Tuning a nanobody against a bacterial HPt domain

The starting design is a nanobody that lies across a mostly helical surface of its target, an HPt domain-containing protein from the Terrabacteria group. All structures and binding effects described here are computed, not measured.

Target sequence: MNLKECYKKLGGDYDEVLTRLYSEDMIRRFLIKFLNDGTYKLLLEKLEAQDYQEAFRAAHTLKGICDNLGLSNLRKSSSMLTEALRPGDPSEDLVVLRNQVCIDYEQAVAAIQALG

Starting nanobody: DVQLVESGGGLVQPGGSLRLSCAASGFLYRINDMGWFRQAPGKEREFIGAIDWSTGSTYYAISERGRFTISRDNSKNTLYLQMNSLRPEDTAVYYCAAIELDSDLDRGGSLTIYWGQGTLVTVSS

A model of the two together, with the target as the first chain:
């Protein structure tokens, strides 16, 4: 699977990411760095512990990483979870939102791991 | 934050060699990778290669096959590009870059590329 096909699965704009990172070699390098990033695991841990202040910070970080790397499906679900965790906004169902983040994360990992 | 200053560019004959330097200063502890790019007249900026700043592991553009070597001197926070067997098509402005992907919770996740001003390499008879 090439990068263009990978970005279709990620929901991102390949050309926009290429403009930002200047080369496919650089994109591939930073997608691999994403696989080793601990933010997703930290988010799940803080949600399980009901530490919503730290879960908010982790979700916000994950959204930012996804925005920079063009992981747009995961960025969207991370953004929705971030808003639900923002202090003063109690109306969202955290379980549904967390589950969507997990789905999008697993799909992103599978797409990146399938790169040729 | 991070400042990069390239040097070592100039005029060189075809077949010659040149070594570029990039002195890095500032807060380097968040830098993931440092690398070299070039931009020939009328063309897009092109990746040459980079080094993982923590491990020292190098990687190169697929199109680059062995004429260029990236190295560093940790004691001087300096990145090098050794260019051999230079050809006229290597004429370009060469840029040093430092790449930061910050997953620190306090910073909210960011990607930043710091660029030097560039150094001109001209390969001509």
């Amino acid at each position: 699977m090439n990068l263009k096909e990978c970005y279709k699965k990620l929901g991102g704009d390949y050309d926009e990411v290429l403009t930002r990172l200047y080369s496919e070699d650089m994109i591939r390098r930073f997608l691999i760095k994403f696989l080793n990033d601990g933010t997703y695991k930290l988010l799940l841990e803080k949600l399980e512990a009901q530490d919503y202040q730290e879960a908010f910070r982790a979700a916000h970080t994950l959204k930012g990483i996804c925005d920079n790397l063009g992981l747009s499906n995961l960025r969207k679900s991370s953004s929705m979870l971030t808003e639900a965790l923002r202090p003063g906004d109690p109306s969202e169902d955290l379980v549904v939102l967390r589950n969507q983040v997990c789905i999008d994360y697993e799909q992103a990992v599978a797409a990146i791991q399938a790169l040729g | 934050d991070v400042q990069l200053v390239e040097s070592g560019g100039g005029l060189v004959q075809p077949g010659g060699s040149l070594r570029l330097s990039c002195a890095a200063s500032g807060f380097l502890y968040r830098i993931n990778d440092m690398g070299w790019f070039r931009q020939a007249p009328g063309k897009e900026r092109e990746f040459i290669g980079a080094i993982d700043w923590s491990t020292g592991s190098t990687y190169y553009a697929i199109s680059e096959r062995g004429r260029f070597t990236i190295s560093r001197d940790n004691s001087k926070n300096t990145l090098y590009l050794q260019m051999n067997s230079l050809r006229p098509e290597d004429t370009a402005v060469y840029y040093c870059a430092a790449i930061e992907l910050d997953s620190d919770l306090d910073r909210g996740g960011s990607l930043t590329i710091y660029w030097g001003q560039g150094t001109l390499v001209t390969v001509s008879s």

Numbering is sequential along each chain rather than by an antibody scheme. The binder's Asp33 in CDR1 and Asp52 in CDR2 form salt bridges with target Arg29 and Lys33, and its Tyr59 leans on that arginine. Framework residues Phe37, Phe47 and Trp115 cover the target between Tyr22 and Met26.

In the binder's CDR3, Ile99 meets target Phe30, Ser103 hydrogen-bonds to target Asp37, and Leu105 and Asp106 engage target Arg57. Each variant is built on the best design so far, called the baseline, and compared with it.

What do Y29D in CDR1 and L111I in CDR3 do?

Prediction: Binding is about the same, so the starting design remains the baseline. Neither tyrosine nor aspartate at binder position 29 makes lasting contact with the target. Binder Leu111 rests on target Leu21 and Asn68, whereas isoleucine lies against Phe30, Asn68 and Leu69 and makes a backbone hydrogen bond to Asn68. These new contacts bring the pair no clear advantage.

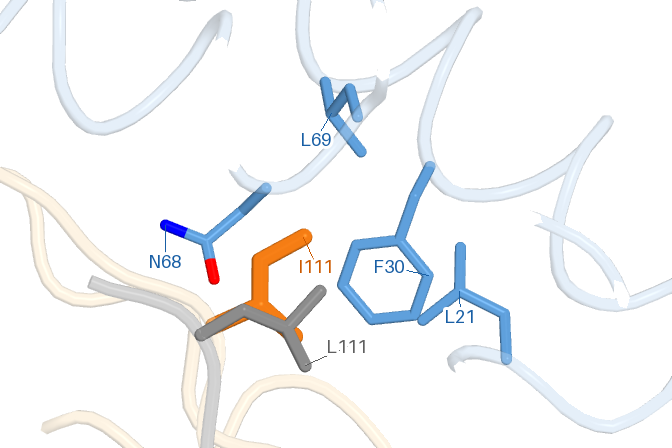
L111I beside target Leu21, Phe30, Asn68 and Leu69, with the old side chain gray, the new one orange and target residues blue. The close-ups each come from a single predicted structure, whose polar contacts are dashed; the text follows the consensus of the predictions, so the two can differ.

How does L101W fare together with L111I?

Prediction: This variant binds better and becomes the baseline, carrying both substitutions forward. Binder Leu101 has no stable contact, but tryptophan reaches target Phe30, Lys33, Phe34, Asp37, Ile65 and Leu69. A broad aromatic ring plausibly suits this largely hydrophobic patch. Binder Ile111 again makes its backbone hydrogen bond to target Asn68, so the gain cannot be assigned to tryptophan alone.

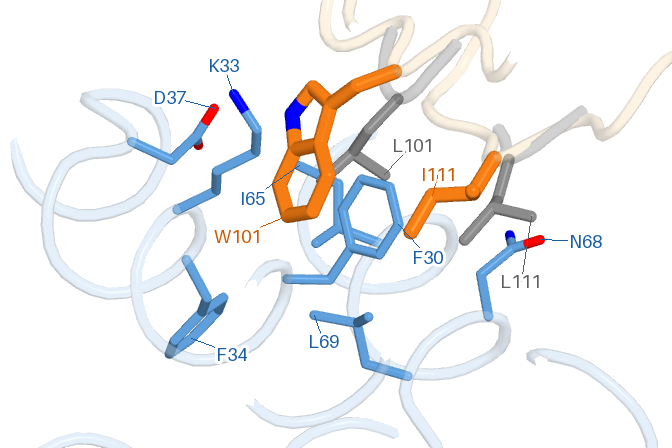
L101W and L111I with target Phe30, Lys33, Phe34, Asp37, Ile65, Asn68 and Leu69.

What if I99L and I111L turn two CDR3 isoleucines into leucines?

Prediction: Binding is essentially unchanged, and the baseline stays. Either isomer at binder position 99 touches target Met26 and Phe30. Binder Leu111 lacks the backbone hydrogen bond but sits against target Phe30, Asn68 and Leu69, while binder Phe37 picks up target Met26. Similar hydrophobic side chains seem able to trade one contact for another here.

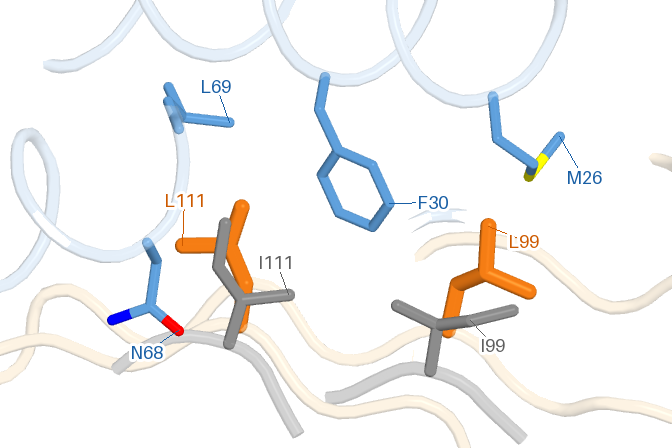
I111L and I99L near target Met26, Phe30, Asn68 and Leu69.

What happens with I111E?

Prediction: The variant binds far more weakly and is set aside. Binder Ile111 lies against target Asn68 and Leu69, but the glutamate variant has no reliable modelled placement, so its contacts are unknown. A likely problem is the cost of moving a charged carboxylate out of water and into hydrophobic surroundings.

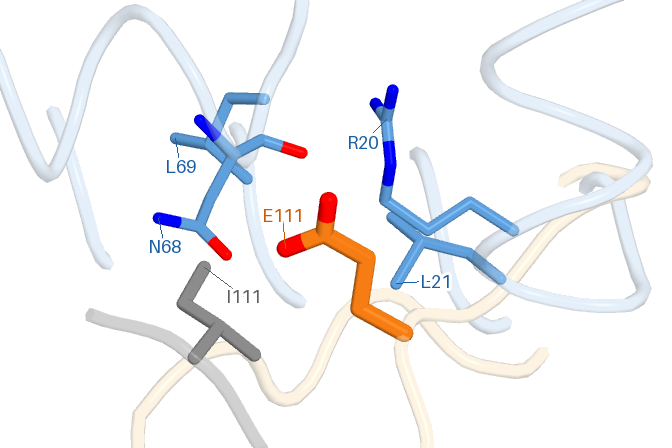
I111E overlaid on the baseline pose, with target Arg20, Leu21, Asn68 and Leu69.

And what about G109N with I111Q?

Prediction: The pair greatly weakens binding, and the baseline holds. Binder Gly109 just brushes target Thr61, Gly64, Ile65 and Asn68, and binder Ile111 supplies nonpolar contact nearby. This variant cannot be placed on the target with confidence either. Asparagine may crowd the helix, glutamine may be too polar, or both may contribute.

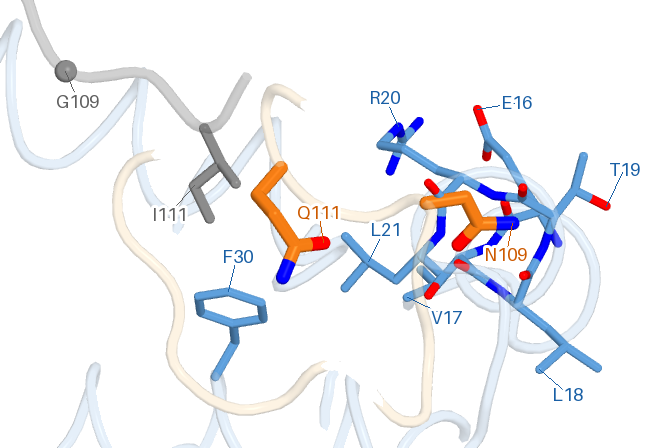
I111Q and G109N overlaid on the baseline pose, with target Glu16 through Leu21 and Phe30.

Does D102S in CDR3 change anything?

Prediction: It strengthens binding, and Ser102 joins the baseline. The binder's aspartate has no consistent partner, and serine only grazes target Ile65, so direct contacts explain little. Removing a negative charge near the interface may help, or the loop may settle more easily.

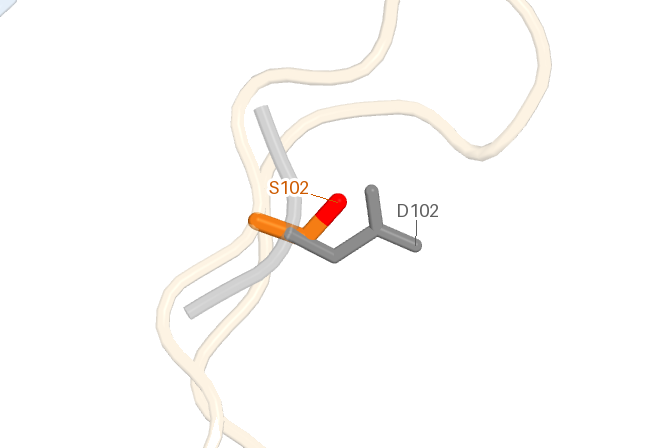
D102S, with no target residue near enough to be drawn.

What comes of pairing I99L with S110T?

Prediction: This variant binds worse, and neither substitution is kept. Binder position 99 still meets target Met26 and Phe30, and position 110 still only skims target Asn68. The visible difference is next door, where binder Ile111 loses its backbone hydrogen bond to Asn68. Threonine branches close to the backbone and might shift the loop, although its effect is not separated from that of I99L.

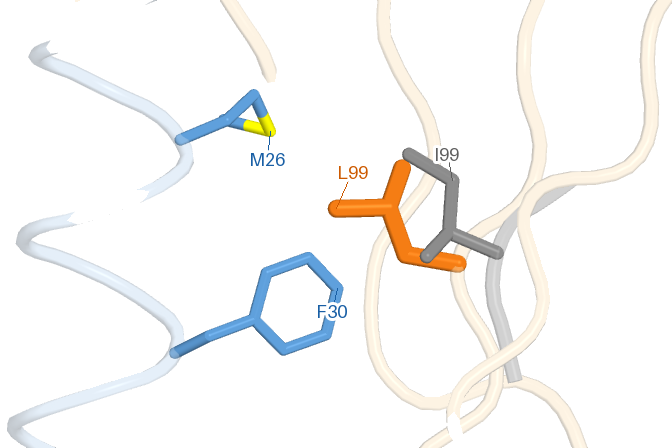
I99L against target Met26 and Phe30.

How do D33I and I99T affect the interface?

Prediction: Together they make binding much worse, leaving the baseline in place. Isoleucine at binder position 33 touches target Arg29 but cannot reproduce the aspartate's salt bridge. Threonine at binder position 99 retains target Phe30 and gives up Met26. Both the lost charge pair and the reduced hydrophobic contact could matter.

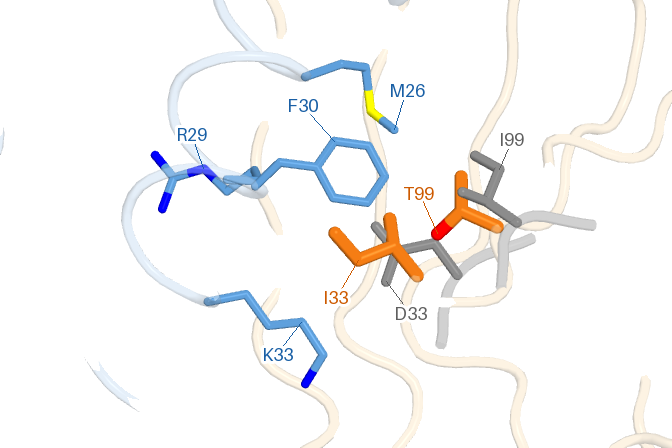
D33I and I99T with target Met26, Arg29, Phe30 and Lys33.

What if N32D in CDR1 accompanies L105R in CDR3?

Prediction: The variant binds more weakly and is not adopted. Binder Asn32 hardly reaches target Lys33, while aspartate forms a salt bridge with it. Binder Leu105 nestles among target Leu42, Arg57, Ala58 and Thr61, and arginine loses Thr61 but bridges to target Glu54. New salt bridges need not add up to a gain, perhaps because charged groups must shed water to form them.

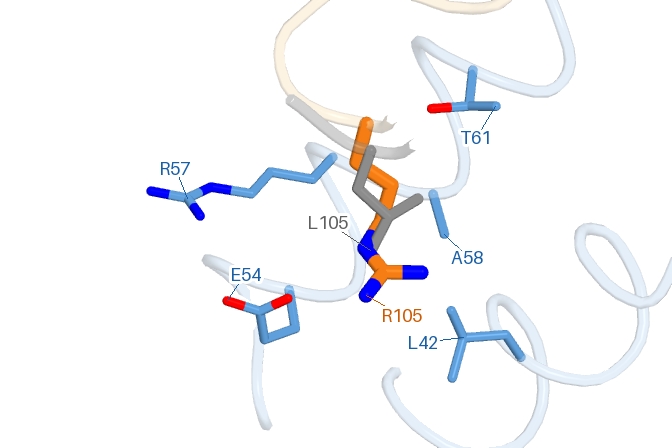
L105R among target Leu42, Glu54, Arg57, Ala58 and Thr61.

Where do S103N and S110V lead?

Prediction: They weaken binding, so the baseline stands. Asparagine at binder position 103 preserves serine's hydrogen bond to target Asp37 and also presses against that residue. Valine at binder position 110, like serine, scarcely touches target Asn68, but binder Ile111 again loses its backbone hydrogen bond. Both branched replacements at 110 thus coincide with the same loss, a suggestive pattern even though neither is tested alone.

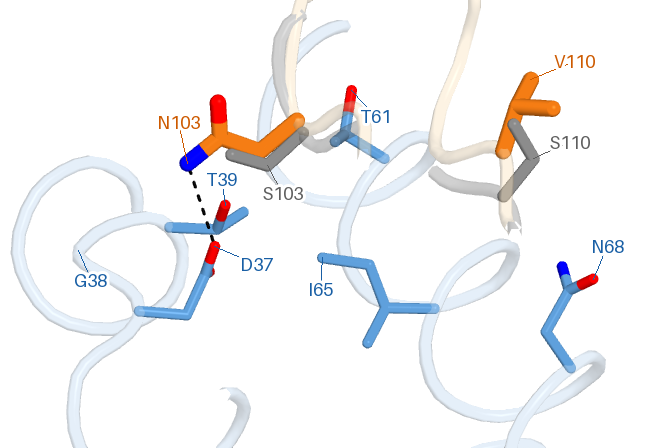
S103N and S110V with target Asp37, Gly38, Thr39, Thr61, Ile65 and Asn68.

What does G109N do by itself?

Prediction: The variant binds far worse, and glycine stays. Where the binder's glycine lightly touches the helix, asparagine pushes up against target Gly64. Elsewhere in CDR3, Trp101 and Ser103 lose their hydrogen bonds to target Asp37, and the tryptophan no longer rests on it. There seems to be too little room for this side chain, forcing the loop to move. That could also account for the earlier result with I111Q, leaving glutamine's own effect unknown.

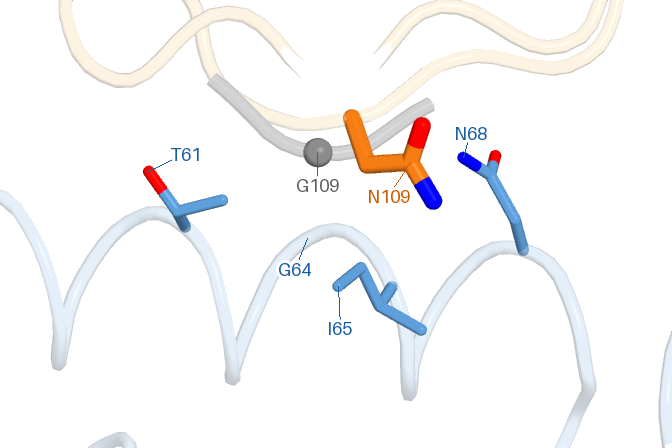
G109N beside target Thr61, Gly64, Ile65 and Asn68.

How about D33G combined with I111A?

Prediction: Binding is weaker, and the baseline is retained. Glycine at binder position 33 gives up the salt bridge to target Arg29. Binder Ala111 keeps its backbone hydrogen bond and touches target Phe30 and Leu69, but no longer packs against Asn68. Binder Ile113 also shifts from target Tyr22 to Leu21 and Met26, and binder Trp101 loses its hydrogen bond to target Asp37. The cost cannot be pinned on either substitution.

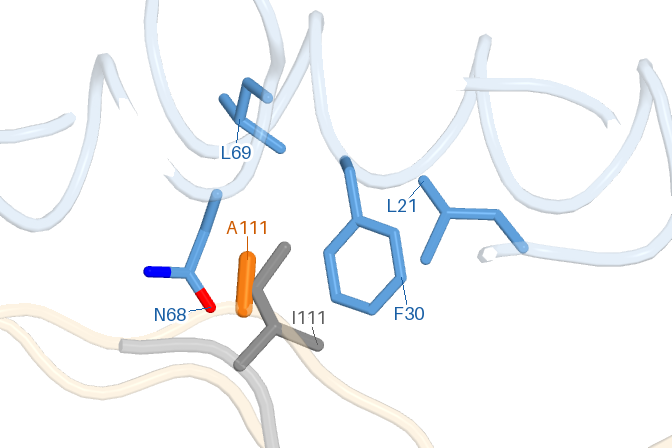
I111A near target Leu21, Phe30, Asn68 and Leu69.

What is the effect of L105R alone?

Prediction: It weakens binding, so leucine remains. The binder's arginine again bridges to target Glu54, but it sits close to the like charge of target Arg57 and loses leucine's contacts with Leu42, Ala58 and Thr61. Both arginine variants suggest that this site prefers an uncharged, hydrophobic side chain. N32D is not needed to explain the earlier decline.

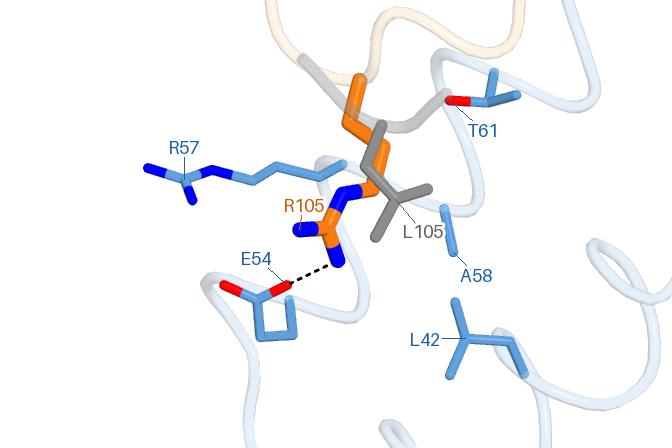
L105R with target Leu42, Glu54, Arg57, Ala58 and Thr61.

What follows from W101F and S102R?

Prediction: This variant binds more tightly, and both substitutions enter the baseline. Binder Phe101 covers target Phe30, Lys33, Phe34, Asp37 and Ile65, without tryptophan's Leu69 contact or its hydrogen bond to Asp37. Binder Arg102, like serine, only grazes target Ile65. The contacts do not explain the gain, which might reflect an easier fit for the smaller ring, the added positive charge, or both.

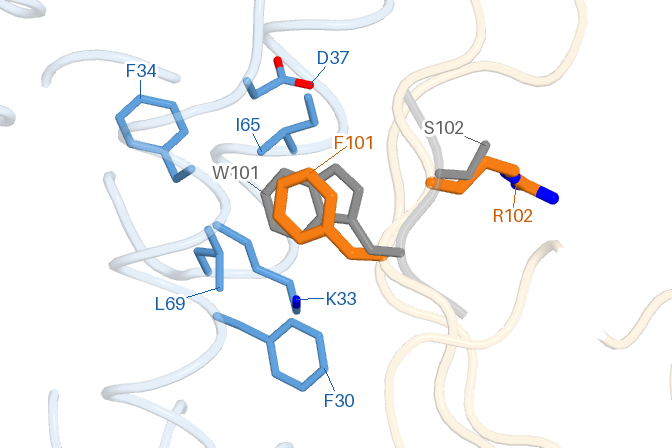
W101F and S102R with target Phe30, Lys33, Phe34, Asp37, Ile65 and Leu69.

How does the design respond to Y59I in CDR2 and F101D in CDR3?

Prediction: It binds far more weakly, and the baseline is unchanged. Binder Tyr59 lies against target Asp25 and Arg29 and hydrogen-bonds to the latter, while binder Phe101 covers the hydrophobic patch. The variant has no dependable modelled position from which to read new contacts. Aspartate probably suits neither that patch nor the nearby target Asp37, and losing the tyrosine may add to the cost.

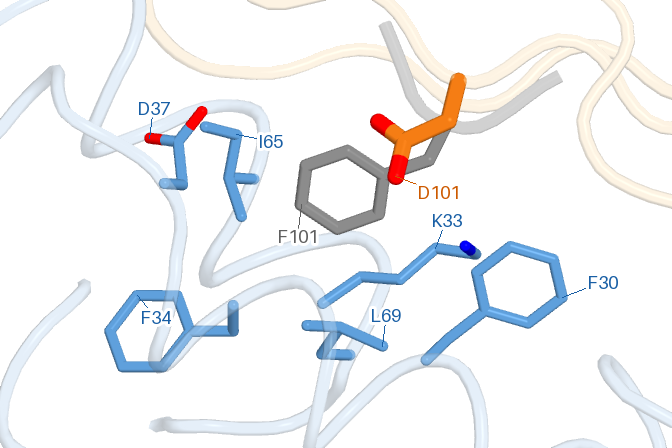
F101D overlaid on the baseline pose, with target Phe30, Lys33, Phe34, Asp37, Ile65 and Leu69.

The best design in the series differs from the start by L101F, D102R and L111I. It is predicted to bind far better than the starting nanobody, with moderate confidence in its modelled interface.

Final sequence: DVQLVESGGGLVQPGGSLRLSCAASGFLYRINDMGWFRQAPGKEREFIGAIDWSTGSTYYAISERGRFTISRDNSKNTLYLQMNSLRPEDTAVYYCAAIEFRSDLDRGGSITIYWGQGTLVTVSS

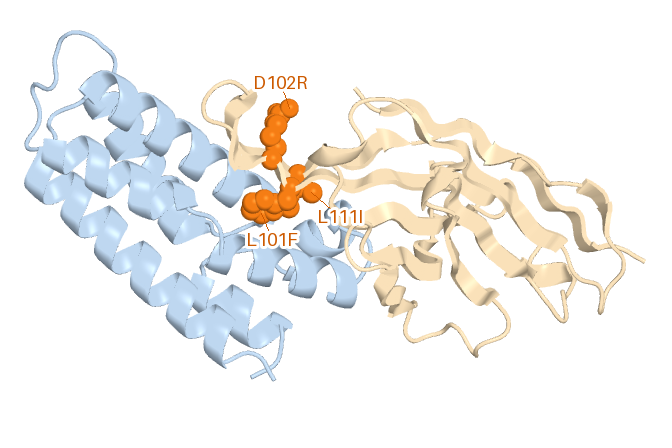
The whole final complex, with the target pale blue, the binder pale orange and side chains that differ from the start as orange spheres.

For this target, the predictions favor a hydrophobic CDR3 surface with polar anchors around it. That means an aromatic ring at binder position 101 against target Phe30, Phe34 and Ile65, leucine at binder position 105, and isoleucine or a close relative at 99 and 111. The favored designs keep binder Asp33, Asp52 and Tyr59 on target Arg29, binder Ser103 on target Asp37, binder Asp106 on target Arg57, and the framework aromatics around target Tyr22 and Met26, though none of these is tested alone.

Within the binder's loop, the predictions also favor glycine at 109, serine at 110, and serine or, alongside Phe101, arginine in place of Asp102. They argue against acidic residues at 101 or 111, arginine at 105, added bulk at 109 and, more tentatively, branching at 110.